Mutating a minibinder against a Bacteroidota DUF3805 protein

A phenylalanine on a loop marked the binding site on the target, a DUF3805 domain-containing protein from Bacteroidota. The binder was a 93-residue helical minibinder. All structures and outcomes here were computed, so they describe predicted interface quality and rest on no experiment.

Target sequence: MEKDNTQRFVSLYGFFAIEYPSHWKQETDESRQYIFSNEAGGSGVARIIVFDNEFLGEDAGVKMLEEVFNQNKEFNPSLLAAGKNRFVHFVKEHDVNSSNFTVYYWATAHSDKVVLITYMIQTSMKGMPMPETEKQQIEAMVASLEFMHDTAKHG

Starting binder: MSRKRRLARRLQEIMEELEEGEDEEEGESEEERLLREIARKMKGYSQMQKFFVIKYLVSSDPDSVIERYAFFNENIGEEAADVLELVDALLRA

The predicted pose of the binder on its target:
Amino acid sequence: MEKDNTQRFVSLYGFFAIEYPSHWKQETDESRQYIFSNEAGGSGVARIIVFDNEFLGEDAGVKMLEEVFNQNKEFNPSLLAAGKNRFVHFVKEHDVNSSNFTVYYWATAHSDKVVLITYMIQTSMKGMPMPETEKQQIEAMVASLEFMHDTAKHG
Amino acid sequence: MSRKRRLARRLQEIMEELEEGEDEEEGESEEERLLREIARKMKGYSQMQKFFVIKYLVSSDPDSVIERYAFFNENIGEEAADVLELVDALLRA
């Protein structure tokens, strides 16, 4: 029985964990964006970004997620369940210096925070085998998202 | 509590006061005056814009906050430019 091997990533301060392909590289940049890419020369880049709203009340995450949905209505966002979470999901195209990029968005809220997962490819590669395989791996990663709330303190 | 976190908390209090129709200046310090001006300009901001300004104020790296929020709204820095100038002035005071 063949299964893709995965490895676990736990964010700074232990807020979330996800599973990602074992042959992918994980980096964290100086802006604390968690970056995932296929070392063997993949088609795109995945990112996880946390928006911390500690000053804006207990329901700040849900309120921010509602704003994400409303501000992106022109991209026909969907509400989808994946694993333990519900996501606002949509796709945007961006023109940058004569290049067009496609970015897939999955956003979910937990307490006063929003977690955004993105997958970015050149639009010319959309529908090709490699980025479709990578997208499926990112969808599995999205479904694996779990929030780590005081689990280590139940001793 | 750091100065930035105190200012952020005070700004939120003032925004709540303005939403209740209370907009009174009482011979306040320059800091308080700037906070009230910021809050007045933020009236009618979306929740996303409010999150953005608060994070900009408390951050040790404000340019990274602009970059981060651009994922949701590439124009968020321009939309808030007048407010961000006041925040910069507040932090210098």
């Amino acid at each position: 029985m063949e299964k893709d091997n995965t490895q676990r990533f736990v964010s700074l301060y232990g807020f979330f964990a996800i599973e990602y392909p074992s042959h992918w590289k994980q980096e964290t940049d100086e802006s604390r964006q968690y970056i995932f890419s296929n070392e063997a020369g993949g088609s795109g880049v995945a990112r996880i970004i946390v928006f911390d709203n500690e000053f804006l009340g207990e329901d700040a995450g849900v309120k921010m997620l509602e704003e994400v949905f409303n501000q992106n209505k022109e991209f026909n966002p969907s509400l989808l369940a994946a694993g333990k979470n519900r996501f606002v999901h949509f796709v945007k195209e961006h023109d940058v210096n004569s290049s067009n990029f496609t970015v897939y968005y999955w956003a979910t809220a937990h307490s006063d925070k929003v977690v955004l997962i993105t997958y970015m490819i050149q639009t010319s590669m959309k529908g090709m085998p490699m980025p479709e395989t990578e997208k499926q791996q990112i969808e599995a990663m999205v479904a694996s998202l779990e929030f780590m709330h005081d689990t280590a303190k139940h001793g | 509590m750091s100065r930035k976190r105190r200012l952020a908390r005070r700004l939120q209090e003032i925004m709540e006061e303005l939403e209740e129709g209370e907009d009174e200046e009482e011979g306040e310090s320059e800091e308080e005056r700037l906070l009230r001006e910021i809050a007045r300009k933020m009236k009618g901001y979306s929740q996303m814009q409010k999150f953005f300004v608060i994070k900009y104020l408390v951050s040790s790296d404000p340019d990274s906050v602009i970059e981060r929020y651009a994922f949701f709204n590439e124009n968020i820095g321009e939309e808030a430019a007048d407010v961000l100038e006041l925040v910069d002035a507040l932090l210098r005071a």

That loop residue, target Phe55, lay against binder Arg5, Gln12, Ile54 and Val58. The binder's third helix rested on target Met64, while its fourth covered the strand residues Ile49, Phe51 and Leu116. Each variant was made from the best design so far and compared with it.

The binder was first altered by glutamine 47 to methionine and phenylalanine 72 to leucine, and its predicted grip loosened greatly. Binder Gln47, in helix 3, had touched target Glu67, and Phe72, in helix 4, had nestled among target Phe51, Met64, Val68 and Leu116. The variant could not be placed reliably, so contacts could not explain the loss. The starting design was kept.

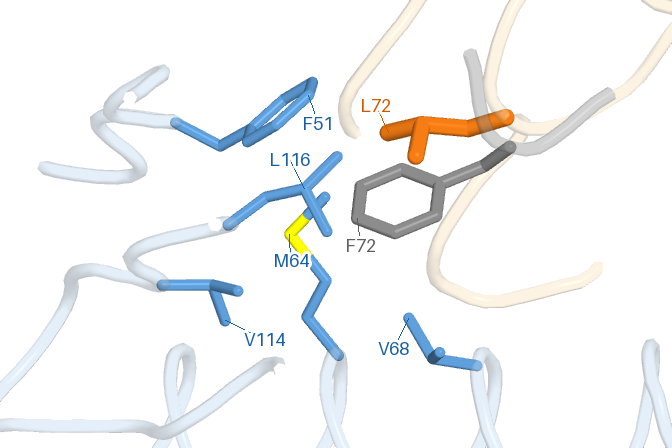
Phenylalanine 72 (gray) to leucine (orange), overlaid on the earlier pose, with target Phe51, Met64, Val68 and Leu116 in blue. In every panel, a dashed line is a polar contact in that particular model; a bond that most other predictions lack is treated as absent in the text.

Against the starting design, tyrosine 69 to phenylalanine with phenylalanine 71 to glutamate likely lost on predicted binding. In helix 4, position 69 still met target Phe51 and Met64 without its hydroxyl, but Glu71 gave up the ring's contacts with target Arg47, Ile49 and Leu116. A carboxylate probably suited this largely hydrophobic patch poorly, though it was not tested alone.

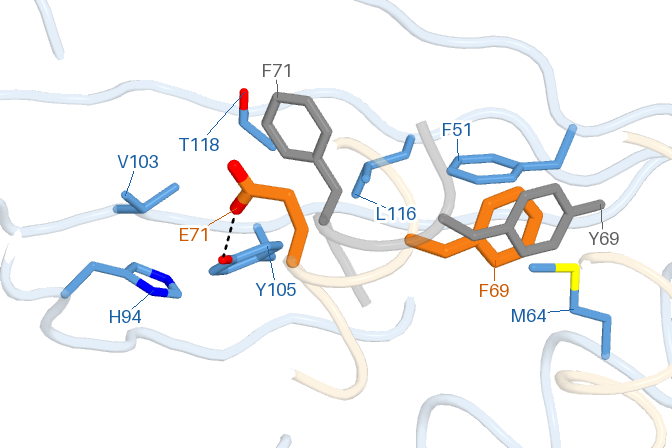
Phenylalanine 71 to glutamate and tyrosine 69 to phenylalanine, with target Phe51, Met64, Tyr105 and Leu116.

Serine 46 to histidine with arginine 68 to glutamate was a loss for modelled binding. The loop serine's hydrogen bond to target Gln71 disappeared. In helix 4, Arg68 had hydrogen-bonded to the backbone of target Ser31 and Val50, whereas Glu68 only leaned on target Phe51. Either loss could have mattered, and both mutations were dropped.

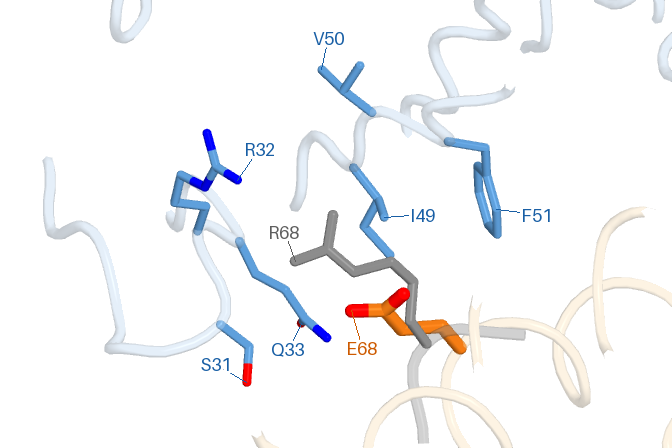
Arginine 68 to glutamate, beside target Ser31, Ile49, Val50 and Phe51.

With serine 64 to glycine and phenylalanine 71 to histidine, interaction with the target was predicted to be favoured. Position 64, in helix 4, only grazed target Ser31 before and after. His71 kept a flat ring against target Ile49 and Leu116 but left Arg47. These contacts did not explain the gain. Both mutations were carried forward.

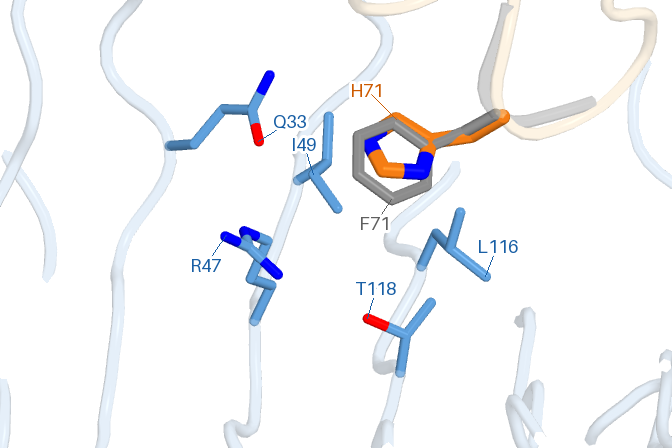
Phenylalanine 71 to histidine, near target Gln33, Arg47, Ile49 and Leu116.

Alanine 80 to valine produced tighter computed binding and was retained. Neither residue, in helix 5, made lasting contact with the target, so the effect was presumably indirect. Binder Arg9 now reached target Phe55, and Gln47 reached target Lys63 and Met64, although the losses included binder Gln12's hydrogen bond to the Phe55 backbone.

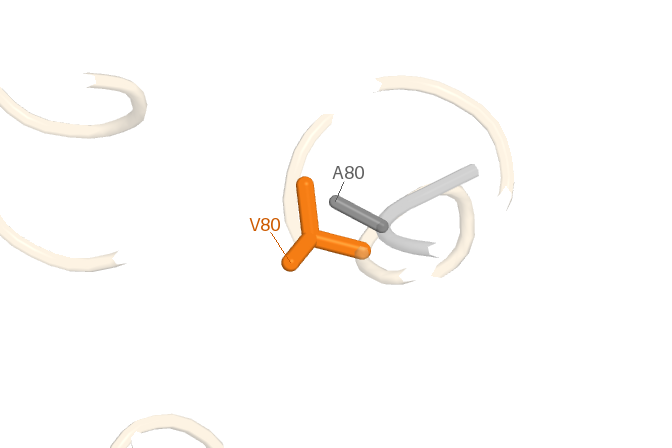
Alanine 80 to valine, with no target residue near enough to draw.

Changing alanine 8 to asparagine and arginine 68 to aspartate greatly loosened the binder's predicted grip. In helix 1, Ala8 had sat against target Phe55, which Asn8 hardly reached. Asp68 hydrogen-bonded to target Gln33 but lost the backbone bonds to Ser31 and Val50. Acidic side chains cannot replace arginine as a donor to backbone carbonyls, which may explain why both variants with an acid here suffered, though each carried another mutation.

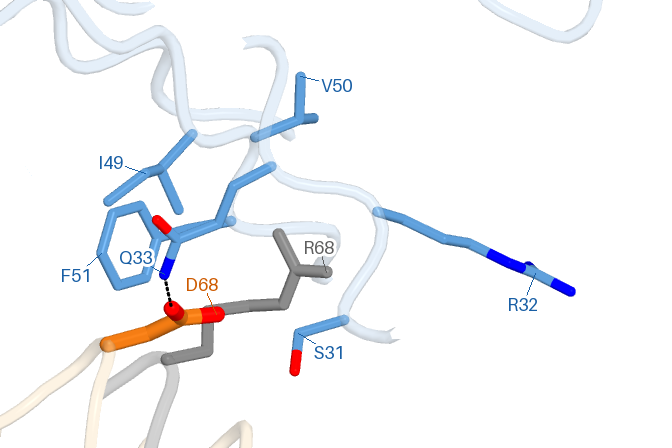
Arginine 68 to aspartate, with target Ser31, Gln33, Ile49 and Val50.

Against the best design so far, arginine 9 to alanine with methionine 48 to glutamine likely lost on modelled binding. Ala9 still touched target Phe55, and Gln48, in helix 3, kept its contacts with target Met64 and Glu67 while adding a hydrogen bond to Gln71. The cost may have lain elsewhere, since binder Val58 left target Phe55 and binder Arg68 let go of target Val50 and Phe51.

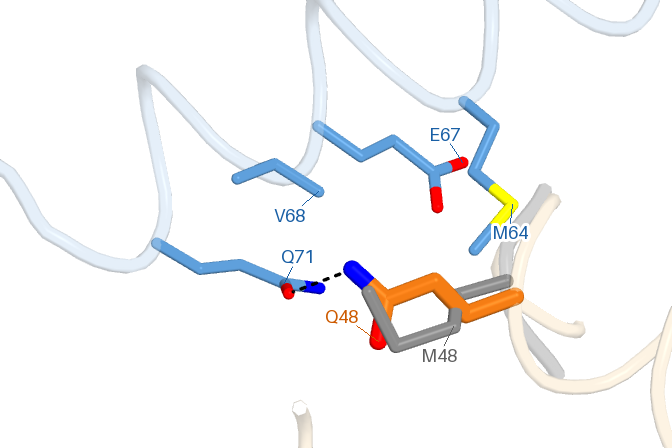
Methionine 48 to glutamine, beside target Met64, Glu67, Val68 and Gln71.

Lysine 55 to histidine with phenylalanine 72 to lysine was a large loss for predicted binding. Lys55, in helix 3, had formed a salt bridge with target Asp52, and Phe72 had occupied the hydrophobic patch around target Val68 and Leu116. No trustworthy complex emerged, but removing a charge pair while putting a charge among nonpolar residues was a plausible cause.

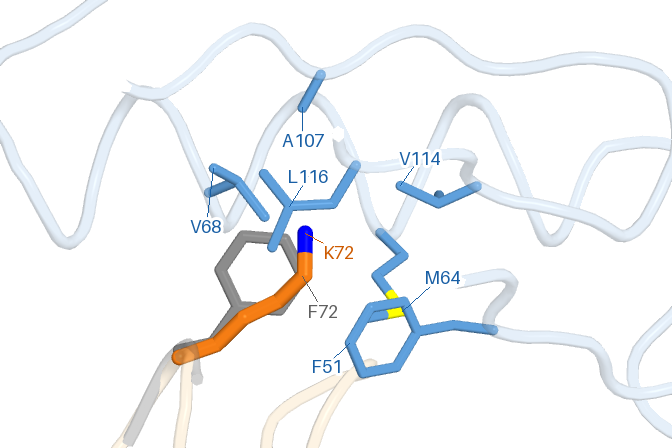
Phenylalanine 72 to lysine, overlaid on the earlier pose, among target Phe51, Met64, Val68 and Leu116.

With phenylalanine 72 to leucine alone, the modelled interaction was favoured, and the mutation was kept. Leu72 held on to target Phe51, Val68 and Leu116 and traded Met64 for Tyr105, while binder Gln47 gained a hydrogen bond to target Asn53. The patch apparently needed a hydrophobic group but not a ring. The same leucine had fared badly alongside Met47 in the starting design, a reminder that a failed pair says little about each member.

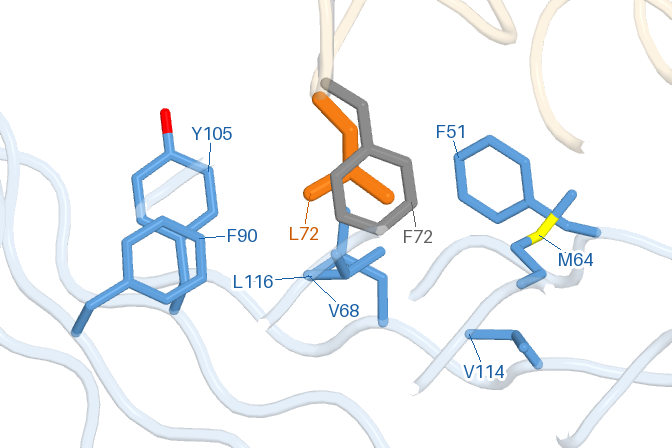
Phenylalanine 72 to leucine, among target Phe51, Val68, Tyr105 and Leu116.

Phenylalanine 51 to serine and aspartate 61 to asparagine in the binder produced tighter predicted binding, and both were carried forward. In helix 3, the ring had lain against target Phe51, Asp52, Asn53 and Met64. The small serine instead hydrogen-bonded to Asn53 and the Asp52 backbone. On a binder loop, Asn61 bonded to the backbone of target Glu30, where aspartate had found no steady partner, and binder Glu67 gained bonds to target Ser31 and Gln33. Polar contacts seemingly outweighed the lost packing, but neither mutation could be credited alone.

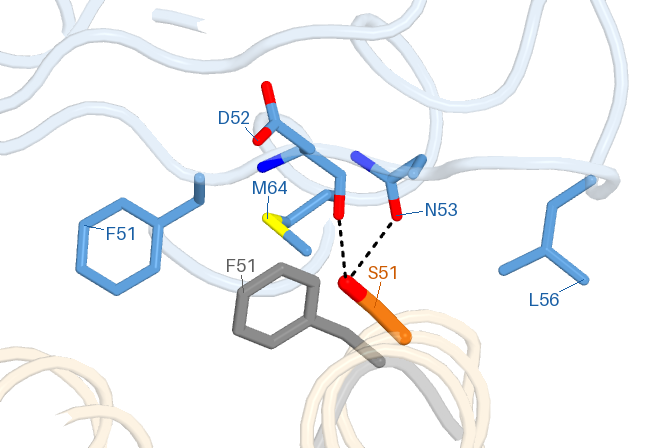
Binder phenylalanine 51 to serine, with target Phe51, Asp52, Asn53 and Met64.

The binder was next altered by glutamine 47 to glutamate and glutamate 67 to lysine, leaving its expected grip about as it was. Lys67, in helix 4, escaped a like charge at target Asp29 and formed a salt bridge with target Glu30. Glu47, however, lost the bond to target Asn53 and sat near the negative charge of target Glu67. The effects may have cancelled, and neither mutation was kept.

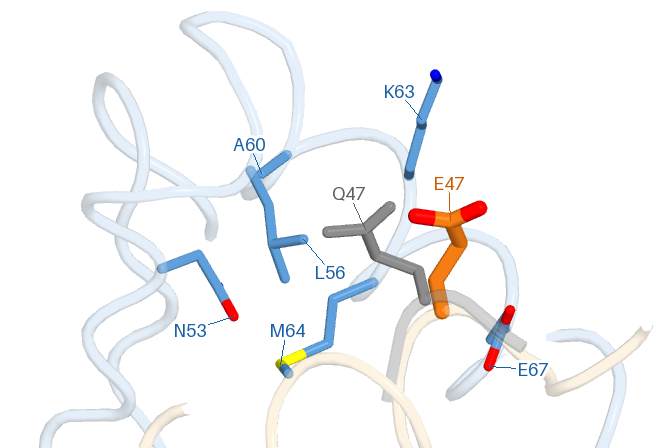
Glutamine 47 to glutamate, near target Asn53, Lys63 and Glu67.

Against the best design so far, isoleucine 54 to leucine with glutamate 67 to arginine likely tied on computed binding and was set aside. Leu54, in helix 3, touched target Leu56 as isoleucine had. Arg67 paired with target Glu30 and kept a hydrogen bond to Ser31, but not to Gln33. Again, a new salt bridge came with no clear benefit.

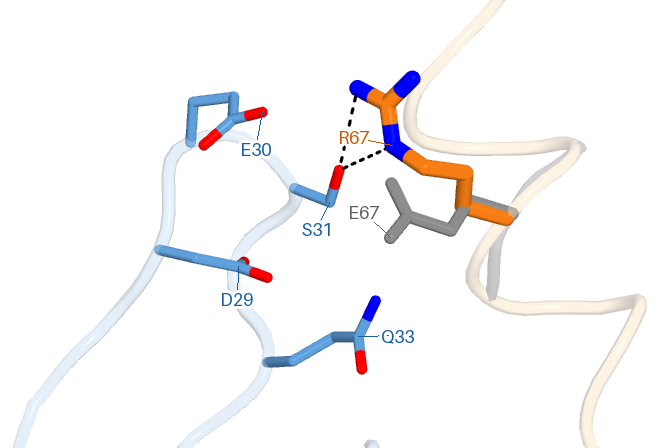
Binder glutamate 67 to arginine, beside target Asp29, Glu30, Ser31 and Gln33.

Histidine 71 to alanine was roughly neutral for predicted binding. His71 had by now hydrogen-bonded to target Gln33 as well as resting on Ile49, whereas alanine merely brushed target Ile49, Tyr105 and Leu116. The ring therefore seemed dispensable in this design, though it stayed.

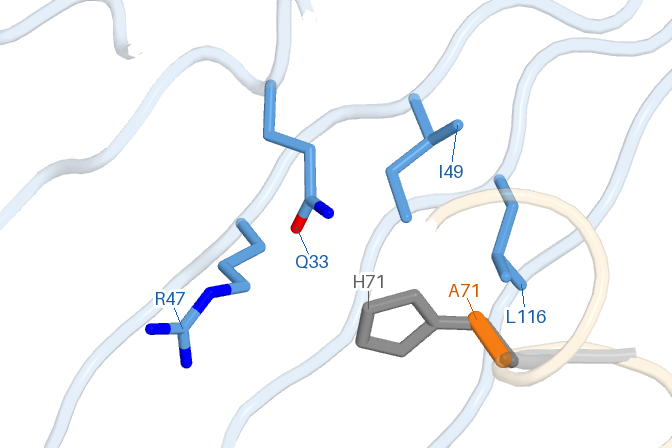
Histidine 71 to alanine, with target Gln33, Arg47, Ile49 and Leu116.

With serine 46 to alanine and glutamine 47 to methionine, the modelled interaction was essentially unaffected. Position 46 only skimmed target Glu67 either way. Met47 exchanged the hydrogen bond to target Asn53 for contact with Leu56, while remaining against Ala60, Lys63 and Met64. The pair was not adopted.

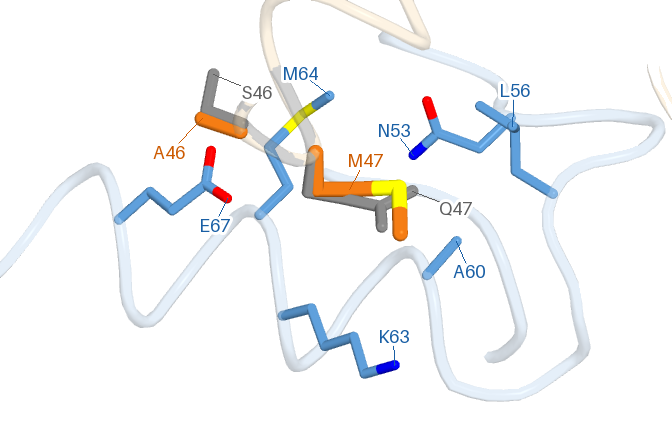
Glutamine 47 to methionine and serine 46 to alanine, near target Asn53, Leu56, Met64 and Glu67.

Glutamine 47 to methionine alone produced about equivalent predicted binding. Met47 made the same exchange, and binder Ser51 again lost its bond to the backbone of target Asp52. Extra hydrophobic contact probably offset the missing hydrogen bonds. Glutamine remained.

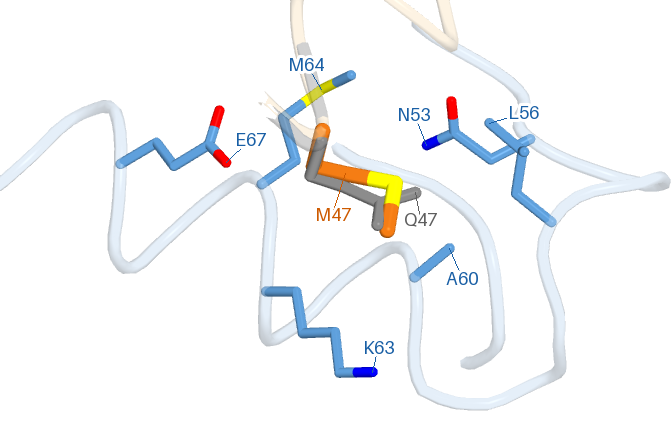
Glutamine 47 to methionine, among target Asn53, Leu56, Ala60, Lys63 and Met64.

Methionine 48 to asparagine with lysine 55 to arginine was about neutral for computed binding. Asn48 added contact with target Met64 and a side-chain hydrogen bond to target Glu67, while Arg55 touched target Asp52 without lysine's salt bridge. Gain and loss may have balanced, and neither mutation was retained.

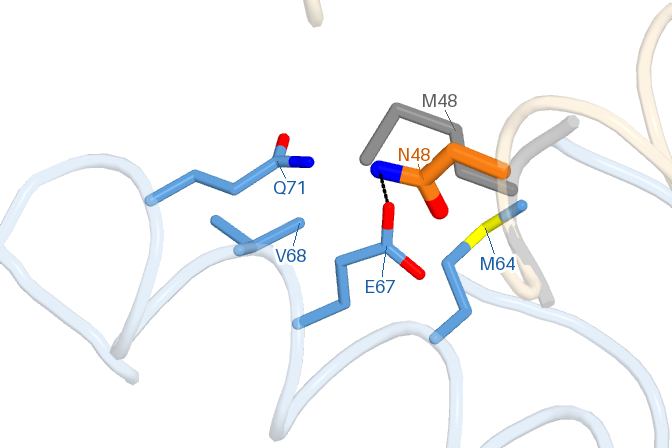
Methionine 48 to asparagine, beside target Met64, Glu67, Val68 and Gln71.

The overall best design combined phenylalanine 51 to serine, aspartate 61 to asparagine, serine 64 to glycine, phenylalanine 71 to histidine, phenylalanine 72 to leucine and alanine 80 to valine. It was predicted to bind far better than the start, with a confidently modelled interface.

Final binder: MSRKRRLARRLQEIMEELEEGEDEEEGESEEERLLREIARKMKGYSQMQKSFVIKYLVSSNPDGVIERYAHLNENIGEEVADVLELVDALLRA

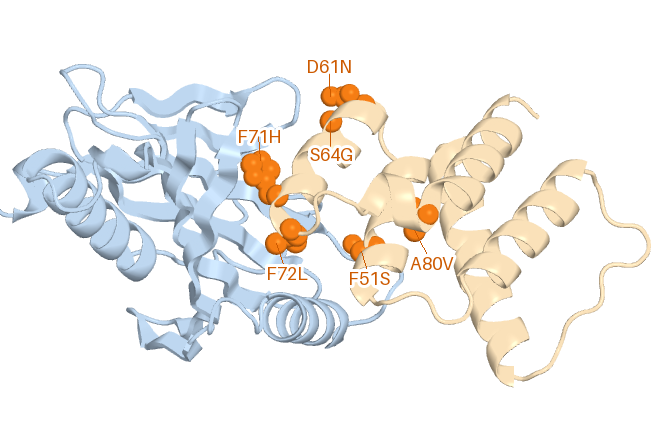
The final complex, with the target pale blue, the binder pale orange and the mutated side chains as orange spheres.

The predictions favoured a binder with a hydrophobic centre edged by polar contacts. At the centre, binder Leu72 covered target Phe51, Val68 and Leu116, with binder Tyr69 alongside. Around it, the favoured design offered Arg68 to the target's Ser31 backbone, a small hydroxyl at position 51 to target Asp52 and Asn53, a neutral amide at 61 to the target's Glu30 backbone, and Lys55 to the charge of target Asp52. Helix 1 lay against target Phe55, and valine was preferred over alanine at binder position 80, away from the interface. Binder positions 47, 67 and 71 tolerated quite different side chains in the final design. The predictions went against variants with an acid at 68 or 71 or a lysine at 72, although each of those was tested only alongside another mutation.